User: The target is 8-oxo-dGTP diphosphatase from Legionellales: MDVAVGVIINAQQQVLITQRPPNVDCGGQWEFPGGKIEPGERPTQALTRELKEELGIESIDASFLFTITIHSDTQLLKLHVYLVNSYKGQPTCCEQQEDLRWVAITHLKKYDFPKANHKILQYLAGQF

The starting antibody Fv is: VH: QVQLVQSGAEVKKPGASVKVSCKASGYTFAFRQLSWVRQAPGQGLEWMGWIFLGLGLKSYNQKLQGRVTMTTDTSTSTAYMELRSLRSDDTAVYYCARLGGGDGPPLLYWGQGTLVTVSS VL: DIVMTQSPDSLAVSLGERATINCKSSQSSSDSWWALNVLTWYQQKPGQPPKLLIYWKSDRASGVPDRFSGSGSGTDFTLTISSLQAEDVAVYYCQSQYDGLYTFGQGTKLEIK

Backbone model:
């Protein structure tokens, strides 16, 4: 399964994270916005679609960072991680997200993330 | 239009280091990956690694890890590649190449190349 | 490690004729369809840096003539020049990306017959 993930950083070097609803897998955990890449989509098309659906933002300009490969219980999971360089609109919870926060990179370790996201946290911590 | 202008040719002895520069012009020093690629005389292309302009994120080809360092200077829109402990088989043309945006990003813009000759 | 194998190593084609260059990835076809679509072609003329021709398997870069086309599926990819021109004399490289690593094929030298 392939997932596109957006790292969105504002002018204050804060990263946008969203909280999963309590009644799903990893419920209540925090994550970077994004979602499953659908058949026939390129990762940036999926990311653009997911960011509009989840956050209500548009006109996404993003740069590829890296891919994270994880063996899950039932299948191979690949996260395609993108830095979101620019967008239009104000991020708000437009789906079932419990919360949305701008968090200083040095404070990300205070949040409970799924194991899959830990490599993203490590890269961000090493850069700031 | 984006241009990448590299520093001039260098002649080095085995055991020395070389630092090649790559200056971007024409557009803002964007959040994009810059790769370094080398080509020995009469040989194919070898990817050396990438650095993310403006953030300092980087990844090196494992074969060169420990000998290569990539850095950027955003104030001058310049990327650097330093190769240490030079050997004669490091003789090559060294290219910087900036990735395009979007998916599976290609090496879209290439510098003119810098010949590094390593001889005793 | 991914190996990209081009064939043939060299090719001579008459002006106006079709040239075909093949590239094969050692990557498993069970890998994500995204990774199998990230296939790029470069042209390198003598004394020049490489130039992007095709990316995402079949998309032509800006300014690349219509005679160049890319195709493929799974691990097998093809660059086609439909009507060879004199300026197409070059070495052609395929390139894949897997787990953040860029891997080039060994190159195919194209000459005028």
């Amino acid at each position: 399964m392939d997932v596109a993930v957006g790292v969105i950083i504002n002018a204050q070097q804060q990263v946008l994270i969203t909280q999963r609803p309590p009644n799903v897998d990893c419920g209540g955990q925090w994550e970077f916005p994004g979602g499953k890449i659908e058949p026939g989509e390129r990762p940036t098309q999926a990311l653009t679609r997911e960011l509009k659906e989840e956050l209500g933002i548009e006109s996404i300009d993003a740069s590829f960072l890296f891919t994270i490969t994880i063996h899950s219980d039932t299948q191979l999971l690949k996260l395609h991680v993108y830095l979101v360089n620019s967008y239009k609109g104000q991020p708000t919870c437009c789906e079932q997200q419990e919360d949305l926060r701008w968090v200083a990179i040095t404070h990300l370790k205070k949040y409970d993330f799924p194991k899959a996201n830990h490599k993203i946290l490590q890269y961000l911590a090493g850069q700031f | 239009q984006v241009q990448l202008v590299q520093s001039g040719a260098e002649v080095k002895k085995p055991g020395a280091s070389v630092k090649v520069s790559c200056k971007a012009s024409g557009y803002t020093f964007a959040f994009r990956q810059l790769s370094w690629v080398r080509q020995a005389p009469g040989q194919g292309l070898e990817w050396m690694g990438w650095i993310f302009l403006g953030l300092g994120l980087k990844s090196y080809n494992q074969k060169l890890q420990g000998r290569v360092t990539m850095t950027t200077d955003t104030s001058t829109s310049t990327a650097y590649m330093e190769l240490r402990s030079l050997r004669s088989d490091d003789t090559a043309v060294y290219y910087c190449a900036r990735l395009g945006g979007g998916d599976g990003p290609p090496l879209l813009y290439w510098g003119q190349g810098t010949l590094v000759t390593v001889s005793s | 490690d991914i190996v990209m194998t081009q064939s043939p190593d060299s090719l001579a084609v008459s002006l106006g004729e079709r040239a075909t260059i093949n590239c094969k990835s050692s990557q498993s076809s069970s890998d994500s369809w995204w990774a199998l679509n990230v296939l790029t072609w470069y042209q390198q003329k003598p004394g020049q840096p490489p130039k992007l021709l095709i990316y995402w398997k079949s998309d032509r870069a800006s300014g690349v003539p219509d005679r160049f086309s890319g195709s493929g599926s799974g691990t097998d990819f093809t660059l086609t020049i439909s009507s060879l021109q004199a300026e197409d004399v070059a070495v052609y490289y395929c390139q894949s990306q897997y787990d953040g690593l860029y891997t080039f094929g060994q190159g195919t030298k194209l000459e005028i017959k």

How does it sit?

Reply: All structures and binding effects here are model predictions, not measurements. Numbering is sequential along each chain; binder residues carry VH or VL, and unlabelled residues are the target's.

VH CDR-H1 and CDR-H2 cover the strand around S63 and nearby L83, with VH R32 forming a salt bridge to D61. CDR-H3 and VL CDR-L2 meet R42 to T44, while CDR-L1 lies near E41, K78 and H80.

User: What does VL W33->F do in CDR-L1, where the tryptophan rests against E41?

Reply: It is predicted to diminish binding. The smaller ring meets P43 instead, and VH L57 loses its backbone hydrogen bond to Q127, which may contribute.

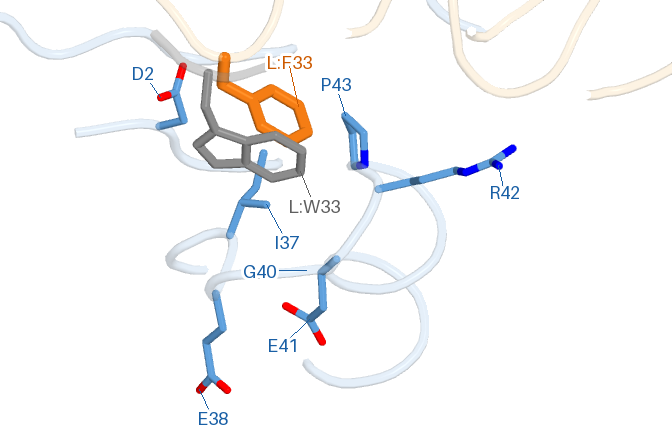
VL W33->F near E41 and P43, with the old side chain gray, the new one orange and target residues blue. Here and below, any dashes link polar atoms that lie close in one sampled model; the text follows the consensus of the predictions, so the two can differ.

User: And VH Q33->I with VL Q97->S? The former glutamine hydrogen-bonds to the F64 and L65 backbone; the latter, in CDR-L3, grazes F64.

Reply: The pair is predicted to be deleterious. The Fv repositions, VH I33 touching L83 and VL S97 bonding to D61. Isoleucine's side chain cannot hydrogen-bond to the strand, a plausible cost, though neither replacement is isolated.

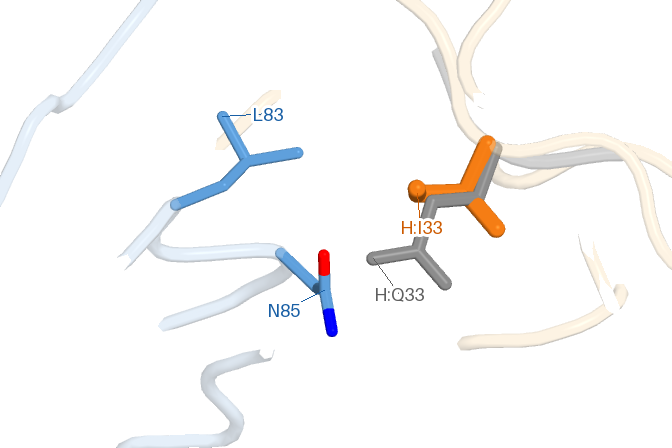
VH Q33->I beside L83 and N85.

User: What about VL W33->F, W34->S and D99->N together? Originally these contact E41, P43 and H80, and T69, respectively.

Reply: This variant is predicted to boost binding and becomes the parent sequence, the basis for further replacements. In an altered orientation, VL F33 lies against T69 and L76 to K78, VL S34 hydrogen-bonds to D2, and VL N99 pairs backbones with T67. Since VL W33->F alone is unfavorable, the gain probably needs one or both companions.

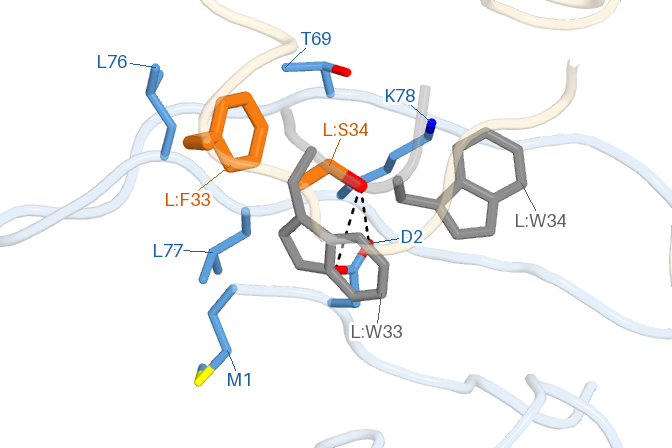
VL W33->F and W34->S near D2, T69 and L76 to K78.

User: VH W50 leans on Y123, and VL F33 on the L76 stretch. How do VH W50->Y and VL F33->G fare?

Reply: They are predicted to destabilize the complex greatly. VH Y50 bonds to the L65 backbone, VL G33 only brushes D2, and the displaced Fv loses CDR-H1's hydrogen bonds to S63. Either replacement could be responsible.

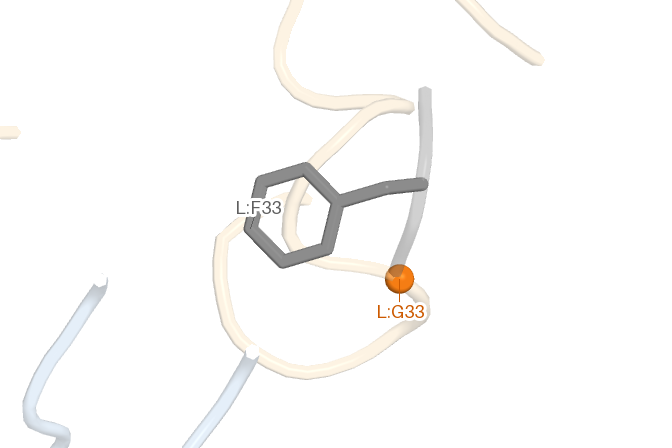
VL F33->G, with no target residue close enough to draw.

User: Consider VL A35->N with VL Q97->N. The alanine's backbone bonds to D2; the glutamine now touches F64 and bonds to T67.

Reply: By the model, this variant is much less likely to bind. Neither asparagine keeps a lasting contact, and CDR-H1's bonds to S63 break as the Fv moves. Asparagine at VL 97 may be too short to reach T67.

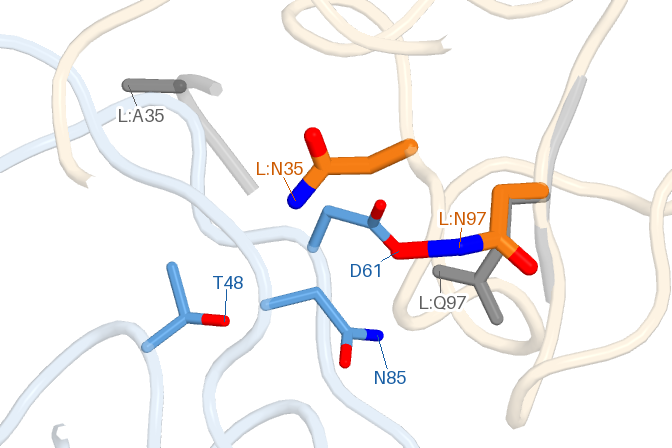
VL Q97->N and A35->N, with T48, D61 and N85.

User: What of VH R32->L and VH F52->Q? The arginine engages D61 and S63, and the ring covers S63, L65 and L83.

Reply: The combination is predicted to be strongly deleterious. The Fv resettles with VH L32 disengaged and VH Q52 retaining only L83. Losing a salt bridge and hydrophobic cover together is the likely cause.

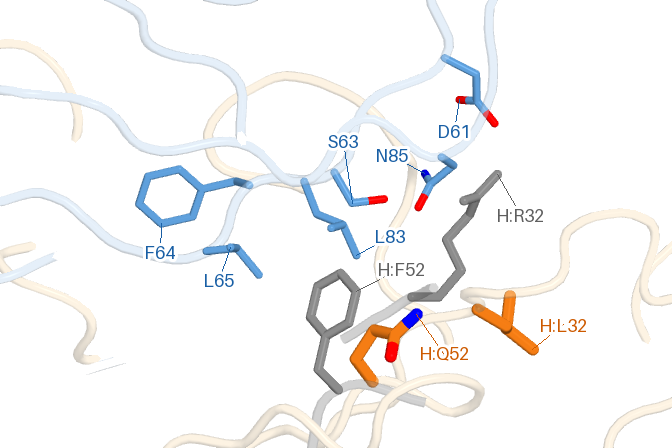
VH F52->Q and R32->L near D61, S63, L65 and L83.

User: And VH F52->H alone, at that same patch?

Reply: It is predicted to destabilize the complex. Histidine keeps L83 and hydrogen-bonds to N85, but leaves S63 and L65 as the Fv moves. The leucines apparently prefer a nonpolar ring.

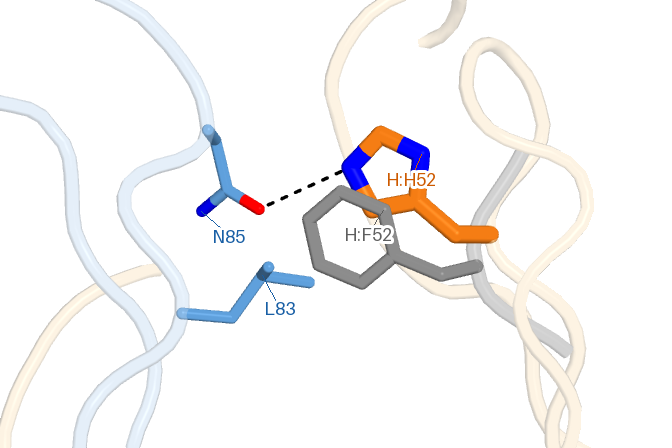
VH F52->H beside L83 and N85.

User: In CDR-H3, VH G102 makes a backbone hydrogen bond with A62. What does VH G102->N do?

Reply: It is predicted to diminish binding. Asparagine bonds to D61 and the A62 backbone, while VL F33 loses L77 and K78. The contacts don't clearly explain the result; the loop may need glycine's flexibility.

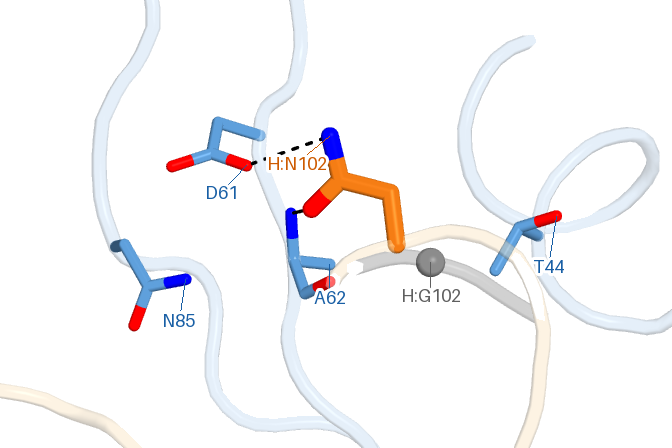
VH G102->N near D61 and A62.

User: How about VL F33->N, replacing the ring against T69 and L76 to K78?

Reply: That is predicted to be neutral, so the parent sequence stays. Asparagine finds no stable partner, but VL L36 gains R42 and VL Y98 bonds to H71, perhaps compensating. The ring seems dispensable here.

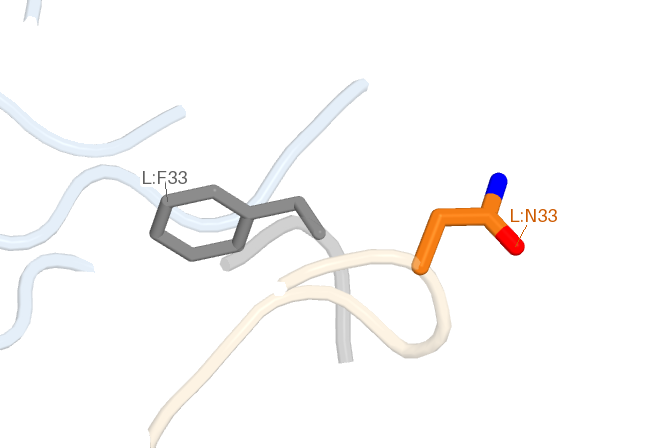
VL F33->N, with no target residue within drawing range.

User: And VL V38->A, where valine just skims T67 and K78?

Reply: Predicted binding is essentially unchanged, and it is not carried forward. Alanine still skims K78, suggesting a peripheral position.

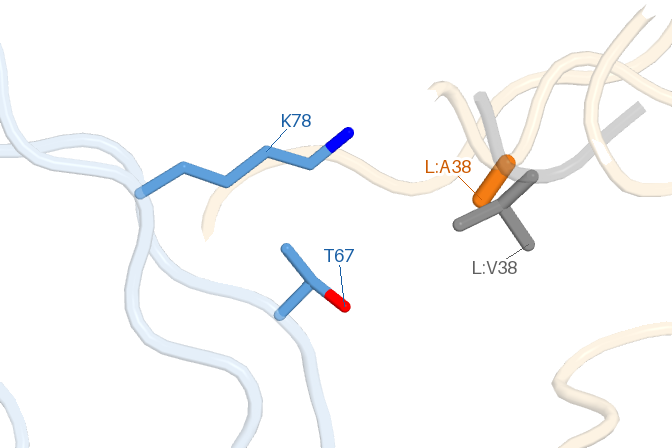
VL V38->A near T67 and K78.

User: Take VH D103->Y, VL L36->E and VL Y102->F. The aspartate meets R42 and bonds to T44. The leucine touches D2, I37, P43 and H80, its backbone bonding to K78. The tyrosine grazes F64.

Reply: This variant is far less likely to bind, by the model. It cannot be placed reliably, so its contacts are unknown. Removing an acid beside R42, or adding one beside D2 and I37, could each be costly.

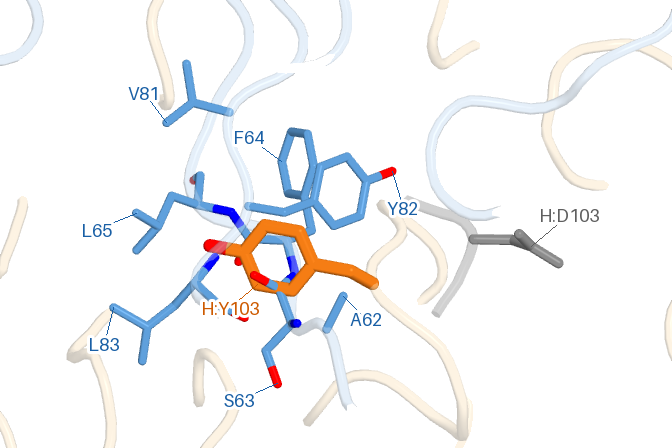
VH D103->Y laid onto the parent's pose, near A62 to L65 and Y82.

User: What if VL L36->G accompanies VH F52->H, changing that leucine and the ring over L65 and L83?

Reply: The pair is predicted to be deleterious. The Fv moves, VH H52 again meets L83 and N85, and VL G36 holds nothing consistently. Histidine alone is already unfavorable, so glycine's share is unclear.

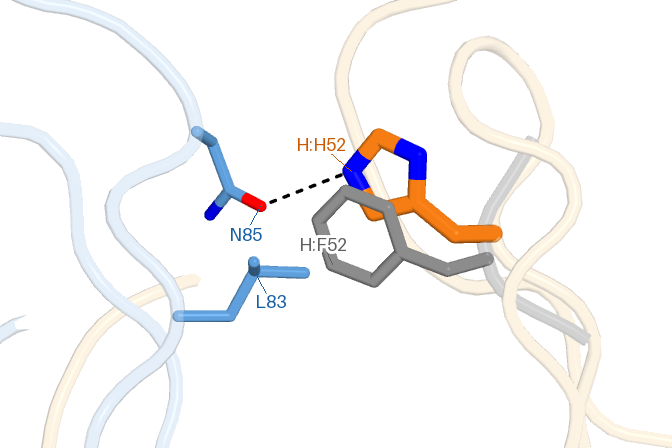
VH F52->H near L83 and N85, in the variant with VL L36->G.

User: What about VL Q97->E, where glutamine touches F64 and bonds to T67?

Reply: It is predicted to stabilize the complex, giving a new parent sequence. Glutamate keeps F64, adds F66, and hydrogen-bonds to both the side chain and backbone of T67. It probably suits this strand by combining glutamine's reach with a carboxylate, a strong hydrogen-bond acceptor.

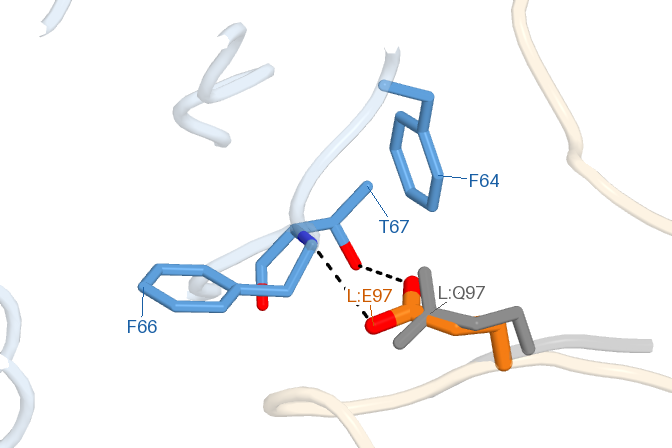
VL Q97->E beside F64, F66 and T67.

User: VH L57 lies against Q127 and F128, and VH L99 against F64. What follows from VH L57->I with VH L99->Y?

Reply: They are predicted to be beneficial, and both enter the parent sequence. VH I57 moves to Y123, while VH Y99 covers S63 and F64 and bonds to the F64 backbone, a bond VH Q33 gives up. Tyrosine's ring and hydroxyl plausibly suit this strand, but the credit cannot be divided.

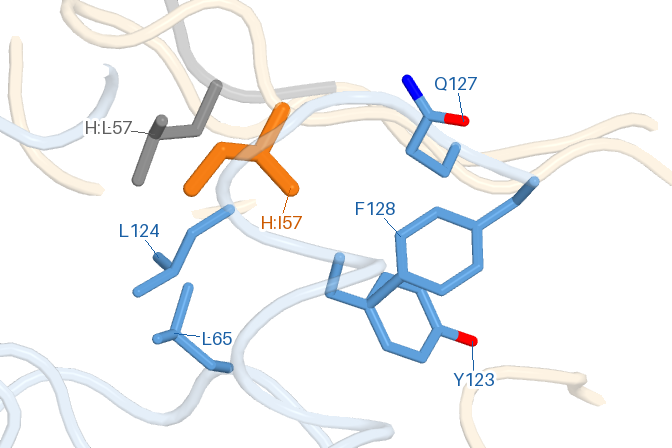
VH L57->I near Y123, Q127 and F128.

User: And VH F31->N, G56->R and P105->R? The phenylalanine touches L83 and N85, its backbone bonding to S63; the others have no persistent contact.

Reply: Together they are predicted to diminish binding. VH N31 preserves those contacts, VH R56 brushes Q127, and VH R105 meets F64 and bonds to H80. VH Y99 loses S63 and its bond to F64, possibly through competition with VH R105.

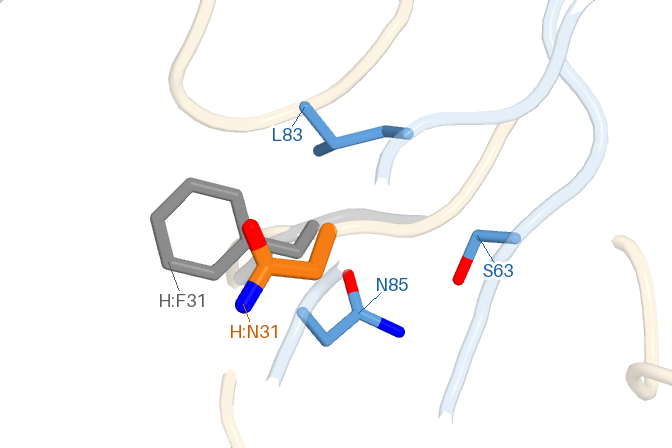
VH F31->N beside S63, L83 and N85.

User: Which design comes out best overall?

Reply: The one carrying VH L57->I and L99->Y with VL W33->F, W34->S, Q97->E and D99->N. By the model, it is far more likely to bind than the start, and its interface is confidently predicted.

Its sequence is: VH: QVQLVQSGAEVKKPGASVKVSCKASGYTFAFRQLSWVRQAPGQGLEWMGWIFLGLGIKSYNQKLQGRVTMTTDTSTSTAYMELRSLRSDDTAVYYCARYGGGDGPPLLYWGQGTLVTVSS VL: DIVMTQSPDSLAVSLGERATINCKSSQSSSDSFSALNVLTWYQQKPGQPPKLLIYWKSDRASGVPDRFSGSGSGTDFTLTISSLQAEDVAVYYCQSEYNGLYTFGQGTKLEIK

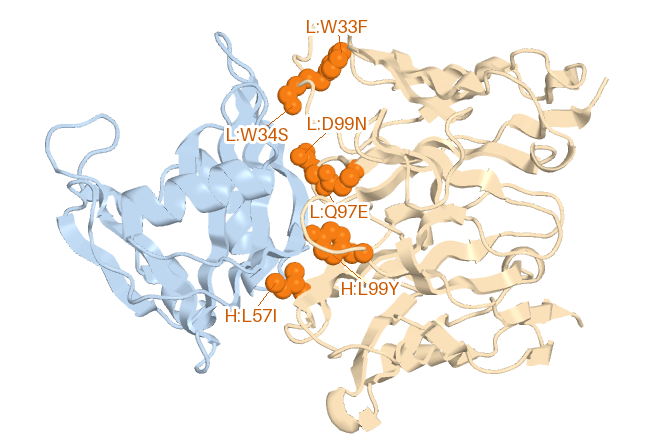
The final complex, target pale blue and binder pale orange, with changed side chains as orange spheres.

User: So what does this target want from a binder?

Reply: The predictions favor following the strand from D61 to T69 with hydrogen bonds, many to its backbone: VH R32 at D61 and S63, VH Y99 at F64, VH Q33 at L65, and VL E97 and VL N99 at T67. The best-isolated preferences are glutamate at VL 97, phenylalanine at VH 52 over L65 and L83, and glycine at VH 102.

Less directly, they favor nonpolar cover for Y123 from VH W50 and VH I57, and for I37 and H80 from VL L36. Small, polar VL S34 meets D2, and acidic VH D103 and VL D59 flank R42. VL 33 and VL 38 tolerate some change.

They disfavor polar residues at VH 52 and combinations that shorten VL 97 or pull CDR-H1 off S63. An added hydrogen bond is no assurance of better predicted binding when existing contacts are displaced.